Q: The target is a DUF59 domain-containing protein from Sphingomonadales.

Target sequence: MGGAEAAANPIAGQISAPAKNATVSDELARITKAVAALCPDDAEIGFEYDGKLRINIDLRKLEDLVKVEILLPGMCGGIFSDAQRGMVENRPFLHRLTALVDR

Starting binder: MSKKKKEIIDLDDVTIEIIIDEEKGITIRFTPKSNPKLKLIFKNKKVDPETLKTILELGLSIIKNL

Modelled complex:
């Protein structure tokens, strides 16, 4: 058991606790669905965790990235911050938007 | 150069791609068959069975709610 209660950040603790996984999965599903609705059919949505949770949205057209970049701060009750453009390793045709996910 | 291992698991409602890279860690991609435009991707630096199991459980649960 080992005091896996390092859940000061609720999302950061999900990986180690099954009951928290159920709550996180509902939250991430809603987030994913909302973001996907803004995106064209060939977009890729991912999550990356390394102490902080980030969403990665990979888009084939810059105009789609700009649209998502403008709309993201107002989505899902304002949980997204620090939106930045990035590169996708070995796929230079993709435009990446990454943001912190608070929750 | 690091070696990659790729596994594909094809279930009734989802395709799961698991990529294990010695340098980059683990990448798991879920593609729901009901909405294939959506690609749900998880990355983590640590490559261990507990992390893999947790990500698989989380991703499958999310897919069921989409």
């Amino acid at each position: 058991m080992g005091g896996a209660e390092a859940a000061a950040n609720p999302i950061a603790g999900q990986i180690s606790a099954p009951a928290k996984n159920a709550t996180v999965s509902d939250e991430l599903a809603r987030i994913t669905k909302a973001v996907a609705a803004l995106c064209p059919d060939d977009a890729e949505i991912g999550f990356e965790y390394d102490g902080k949770l980030r969403i990665n949205i990979d888009l084939r057209k810059l105009e789609d990235l700009v649209k998502v970049e403008i709309l993201l701060p107002g989505m899902c009750g304002g949980i997204f911050s620090d939106a930045q453009r990035g590169m996708v390793e070995n796929r230079p045709f993709l435009h990446r938007l990454t943001a912190l996910v608070d929750r | 150069m690091s070696k990659k291992k790729k596994e594909i698991i094809d279930l009734d409602d989802v395709t799961i791609e698991i990529i294990i890279d010695e340098e980059k860690g683990i990448t798991i991609r879920f593609t729901p068959k009901s909405n294939p435009k959506l690609k749900l991707i998880f990355k983590n630096k640590k490559v261990d069975p507990e992390t893999l199991k947790t990500i698989l459980e989380l991703g499958l649960s999310i897919i069921k709610n989409l």

A: All structures and binding effects here are inferred by computation, not observed.

Q: The first trial is N35R, at a binder loop residue with no steady target contact. Does it strengthen or weaken the complex?

A: It is predicted to strengthen it, so the variant becomes the current lead. R35 only grazes target A36 and D41, but binder L38 gains a backbone hydrogen bond to D41. A positive charge may suit this acidic target loop.

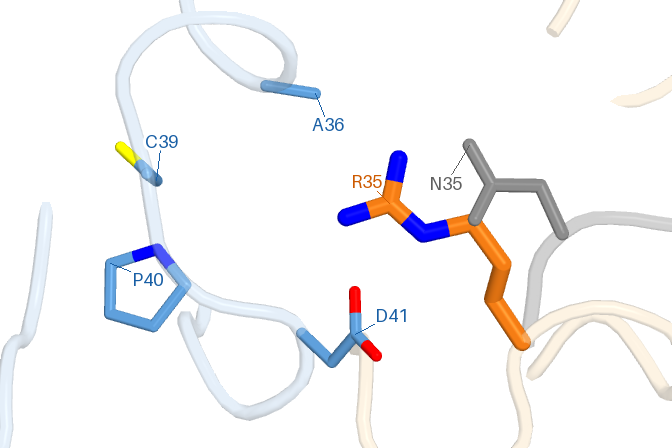
N35R near target A36 and D41, with the old side chain gray, the new one orange and target residues blue. The close-ups each come from a single predicted structure, whose polar contacts are dashed; the description keeps to bonds found in a majority of the models.

Q: Binder K43 pairs its backbone with target F47 and Y49 and touches E48, while helix residue N65 rests against target A29. Does K43P+N65K do anything to binding?

A: Yes, it strengthens predicted binding, and both substitutions stay. P43 loses the backbone bonds but still touches E48. K65 forms a salt bridge with target D26 and hydrogen bonds to S25 and K33, which may outweigh that loss, though neither substitution is tested alone.

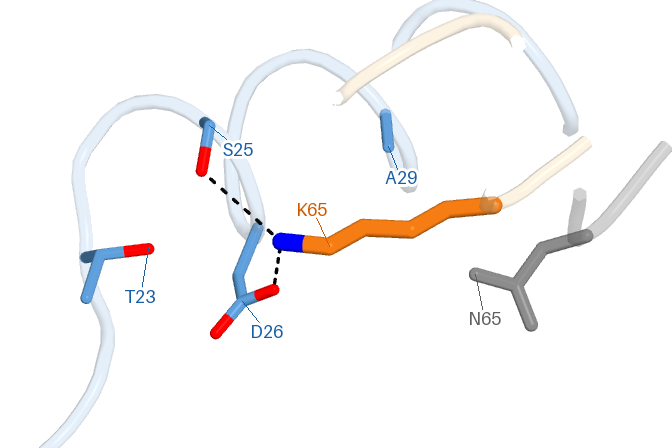
N65K beside target S25, D26 and A29.

Q: Binder strand residue T27 has no steady contact, whereas K39 touches target E44 and pairs with the A43 and I45 backbone. What verdict would you give T27N+K39A?

A: Favourable; modelled binding goes up, and both are kept. N27 stays clear of the target, and A39 preserves the lysine's contacts. Binder R29 gains a salt bridge with E44, perhaps because the shorter neighbour makes room, but the credit can't be divided.

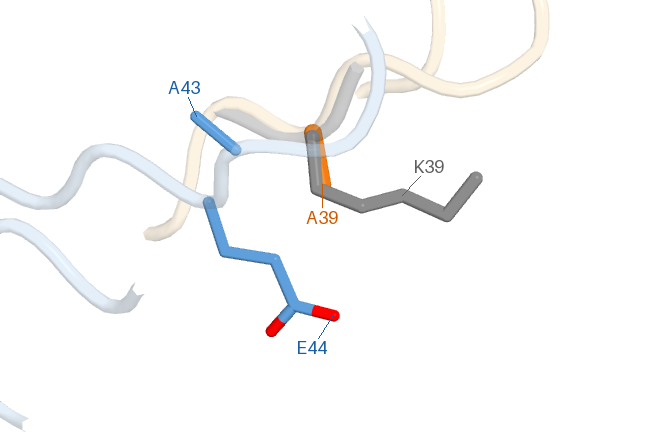
K39A beside target A43 and E44.

Q: Binder K37 lies against target D41 and D42, and L40 against F47. Does K37Y+L40V bind more tightly than the current lead?

A: No, predicted binding is far weaker. Y37 only brushes the acidic loop, V40 loses F47, and backbone bonds to target D41 and A43 disappear. Losing either the charge or leucine's reach could be responsible.

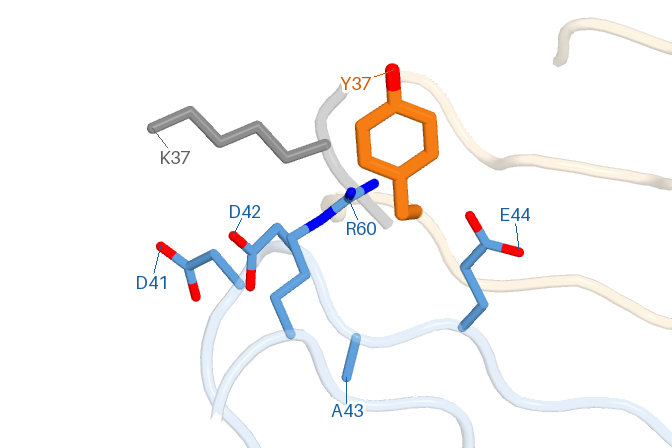
K37Y near target D41, D42 and A43.

Q: Binder L40 touches target F47, and helix residue L58 meets target S25 and L28. Does L40A+L58Y strengthen or weaken the complex?

A: It weakens it greatly in the prediction, leaving no reliable bound arrangement. Alanine may leave a gap, and tyrosine may crowd the target helix.

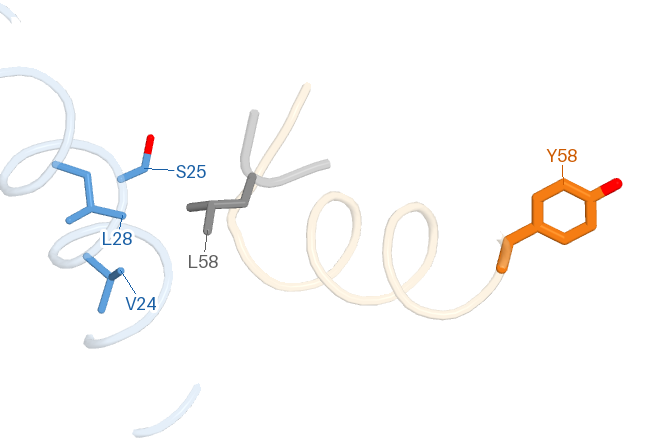
L58Y near target V24, S25 and L28, with the variant laid onto the earlier pose.

Q: Binder K24 forms a salt bridge with target E89, and R35 skims A36. Does K24R+R35F do anything to binding?

A: Yes, it sharply weakens modelled binding. R24 loses the salt bridge despite keeping the charge, and F35 still only skims A36. Backbone bonds to target D41 and A43 also go, suggesting that the pair disturbs the fit along the acidic loop.

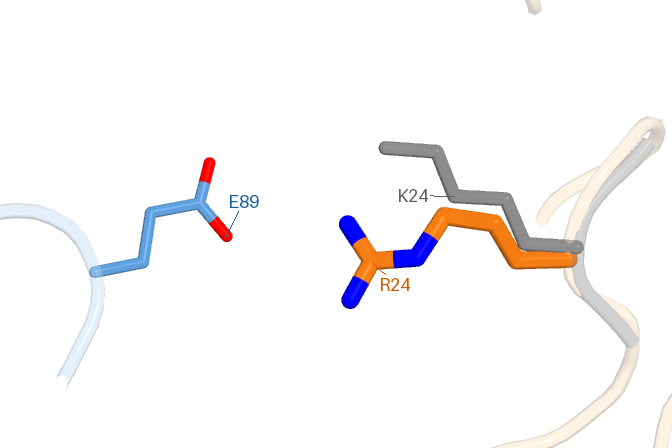
K24R near target E89, with the old binder laid onto the new pose.

Q: Binder M1 has no steady contact, and helix residue S61 hydrogen-bonds to target S25. What verdict would you give M1S+S61D?

A: Favourable; predicted binding rises, and both join the lead. S1 makes no steady contact either, and D61 trades the hydrogen bond for a faint touch, so the contacts don't explain the gain.

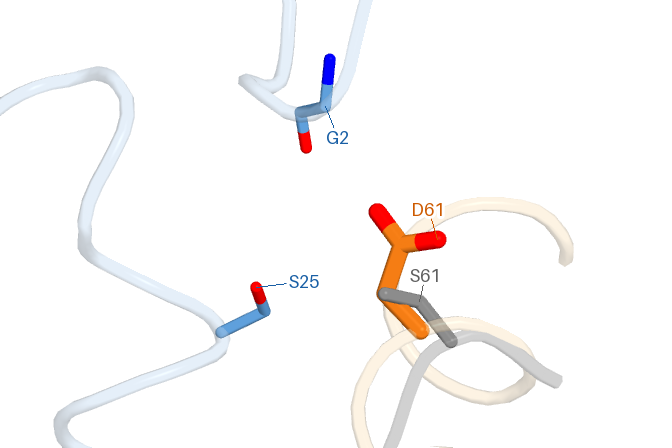
S61D near target S25.

Q: Binder P43 touches target E48, while K65 engages S25, D26, A29 and K33. Does P43D+K65H bind more tightly than the current lead?

A: No, it is expected to bind far more weakly. D43 restores the backbone bonds to F47 and Y49, but H65 loses the salt bridge and hydrogen bonds, and binder D61 now sits near the like-charged target D26. This hints that the lysine matters more than the extra strand pairing.

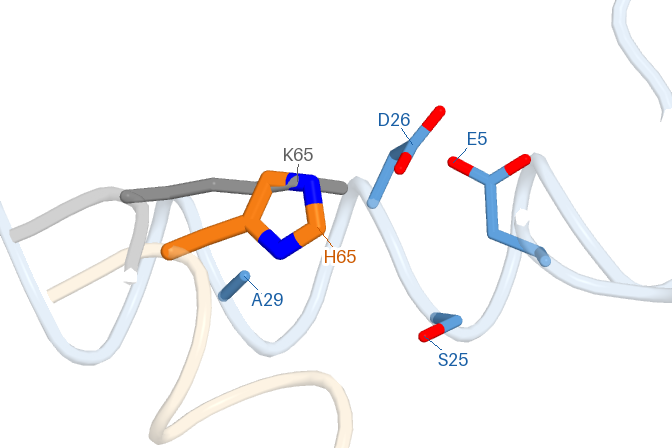
K65H near target S25, D26 and A29.

Q: Binder loop residue P36 has no steady contact. Does P36V strengthen or weaken the complex?

A: It weakens the modelled complex. V36 reaches target A36, A43 and I45, but the binder shifts. Its K37 leaves D41 and D42 to pair with A43 and I45, and its L38 loses the bond to D41. Proline probably holds the loop in a better alignment.

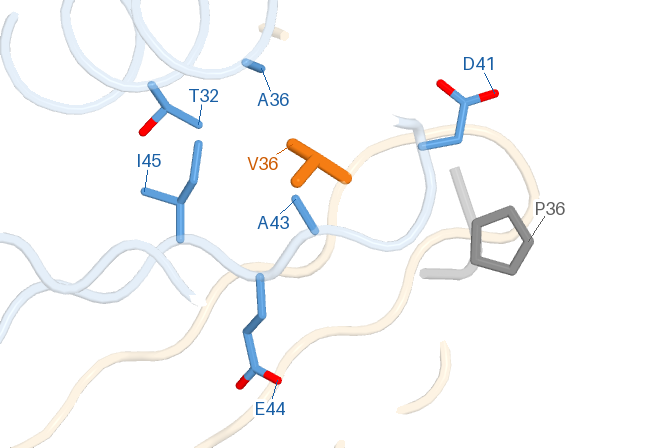
P36V near target A36, A43 and I45, with the old binder laid onto the new pose.

Q: Binder D61 just grazes target S25. Does D61L do anything to binding?

A: Yes, predicted binding falls steeply. L61 settles against target N21 and S25, but binder L58 loses target L28, and the salt bridge to E89 breaks. A greasy side chain on this polar patch may displace better contacts.

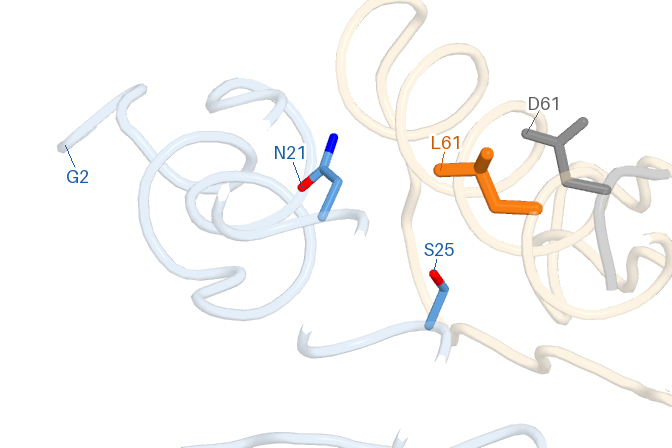
D61L beside target N21 and S25.

Q: Binder L40 rests on target F47. What verdict would you give L40V alone?

A: Very unfavourable; computed binding drops far. V40 only brushes target T32, I45 and F47, and the E89 salt bridge is lost. Valine seems too short for this hydrophobic space, which could also account for the earlier losses involving position 40.

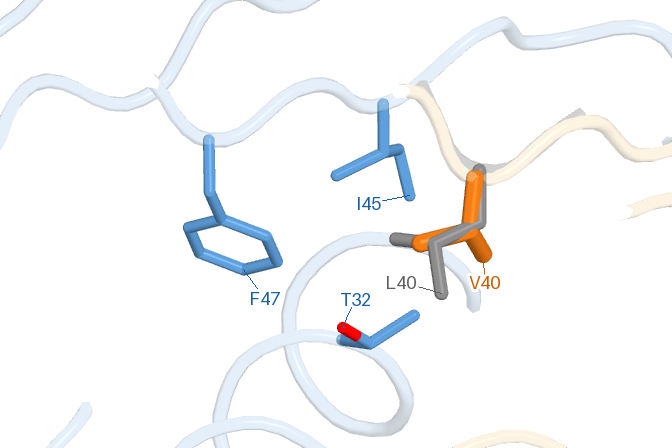
L40V near target T32, I45 and F47.

Q: In the binder helix, I55 has no steady contact, while L58 meets target V24, S25 and L28. Does I55E+L58F bind more tightly than the current lead?

A: No, predicted binding is far weaker, and the binder can't be placed with confidence. The ring might crowd the target helix, or the new charge might be at fault.

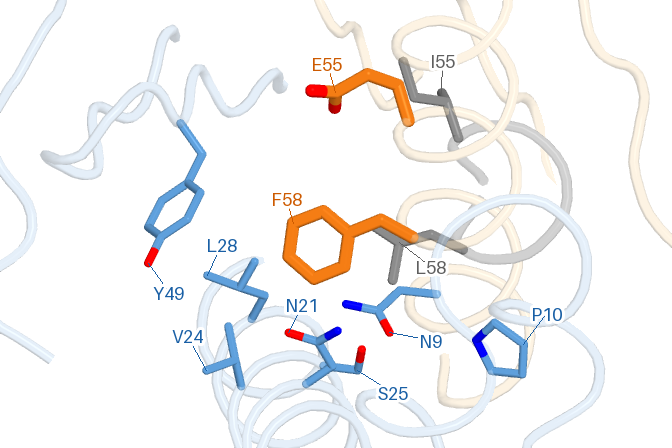
I55E+L58F near target P10, V24, S25 and L28.

Q: Take I55E alone, at that same non-contacting position. Does it strengthen or weaken the complex?

A: It greatly weakens the predicted complex, so the previous loss needn't come from L58F. E55 makes no steady contact, and the interface offers no explanation. Isoleucine may support the binder's own fold.

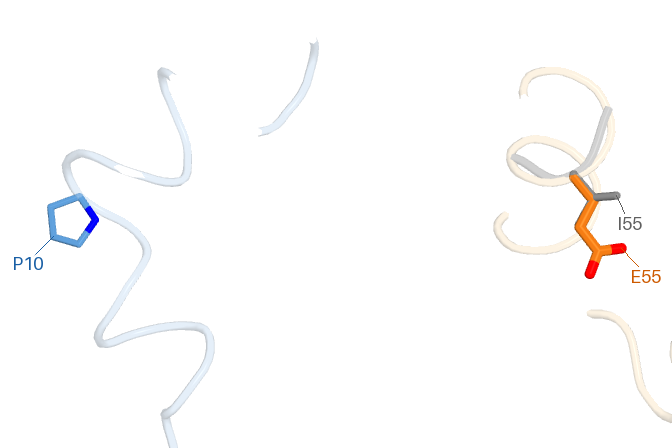
I55E near target P10.

Q: Binder A39 pairs with target A43 and I45 and touches E44, while D61 grazes S25. Does A39R+D61S do anything to binding?

A: Yes, it is expected to weaken it greatly. R39 keeps the same contacts without forming a salt bridge to E44, and S61 regains its hydrogen bond to S25. Those contacts don't explain the drop, though both substitutions move away from residues adopted earlier.

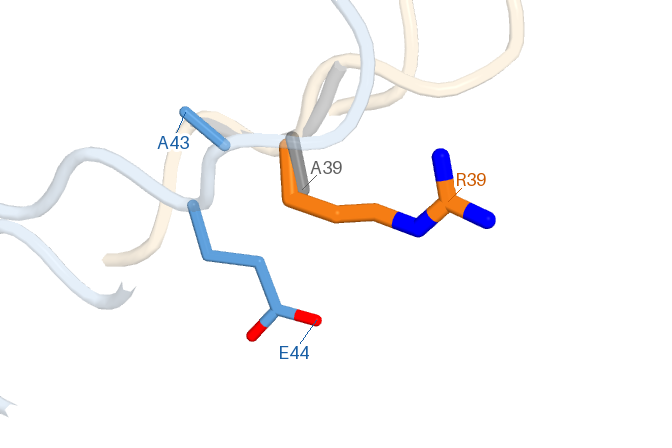
A39R beside target A43 and E44.

Q: Binder strand residue I41 pairs with the backbone of target I45 and F47 and touches E44. What verdict would you give I41Y?

A: Favourable; predicted binding goes up, and this becomes the current lead. Y41 keeps the pairing, lies across target E44, I45 and G46, and hydrogen-bonds to D58 and R96. Binder L40 also gains target I45. Glycine probably leaves room for the ring, letting its hydroxyl reach partners that isoleucine cannot.

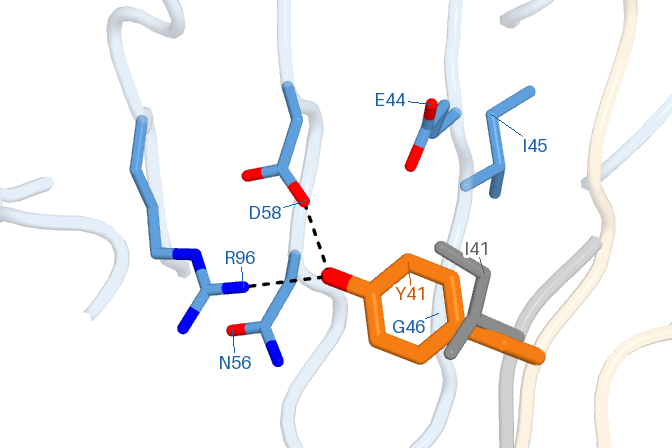
I41Y near target G46, D58 and R96.

Q: Binder Y41 has those contacts, whereas loop residue V47 has no steady ones. Does Y41I+V47A bind more tightly than the current lead?

A: No, modelled binding is far weaker. I41 keeps the backbone pairing but loses target G46, D58 and R96. That undoes the previous gain, and V47A, still without steady contact, may add a cost within the binder's fold.

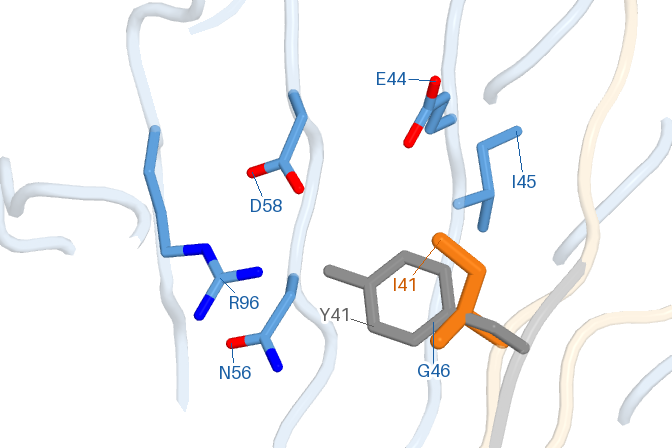
Y41I near target G46, D58 and R96.

Q: Binder Y41 again bonds to target D58 and R96, and helix residue K53 has no steady contact. Does Y41I+K53E strengthen or weaken the complex?

A: It is predicted to weaken it. The tyrosine's hydrogen bonds vanish, binder L40 loses target I45, and E53 stays off the interface. Removing tyrosine is the likely cause, leaving the effect of K53E uncertain.

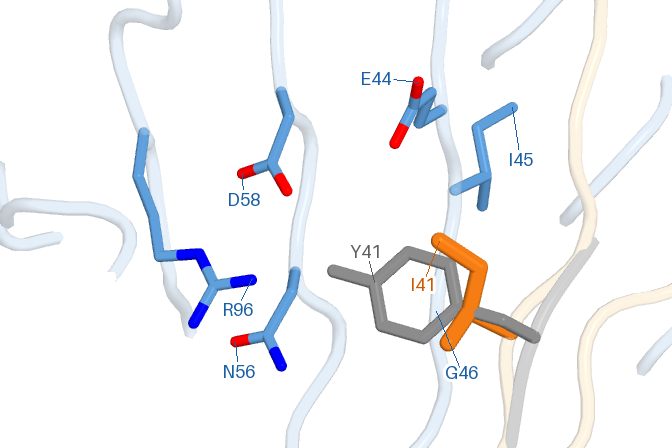
Y41I near target E44, G46, D58 and R96.

Q: Which design is best overall?

A: The lead made by I41Y, which carries M1S+T27N+N35R+K39A+I41Y+K43P+S61D+N65K. It has a confidently modelled interface and is predicted to bind far better than the start.

Final binder: SSKKKKEIIDLDDVTIEIIIDEEKGINIRFTPKSRPKLALYFPNKKVDPETLKTILELGLDIIKKL

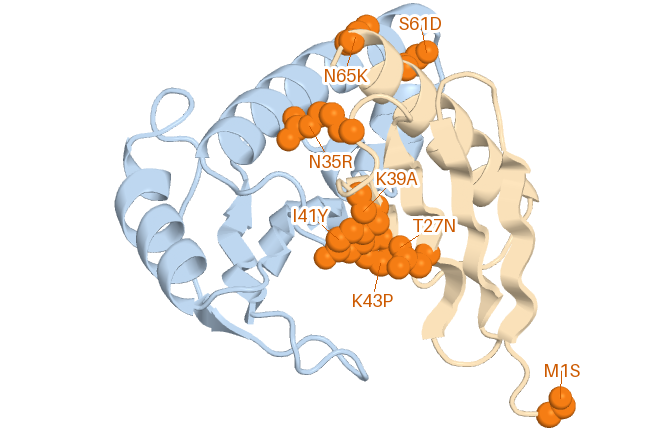
The final complex, with the target pale blue, the binder pale orange and the changed side chains as orange spheres.

Q: What does this target want from a binder?

A: The predictions favor a strand, binder positions 39 to 41, paired with the backbone of target A43, I45 and F47. It does best with leucine at 40 against I45 and F47, and tyrosine at 41 reaching D58 and R96. Binder F42 also touches target F47, while L58, I62 and L66 supply hydrophobic contacts along the target helix from V24 to K33.

Around that core, the favored design sets positive side chains by target acids: K65 at D26, K24 at E89, R29 at E44, and R35 and K37 near the D41 loop. It also has alanine at 39 and aspartate at 61. Evidence for these comes mostly from paired substitutions or contacts alone.

The predictions disfavor shortening binder L40, or putting valine at 36, glutamate at 55 or leucine at 61. Aromatic rings at 58 are suspect, but were never tried alone.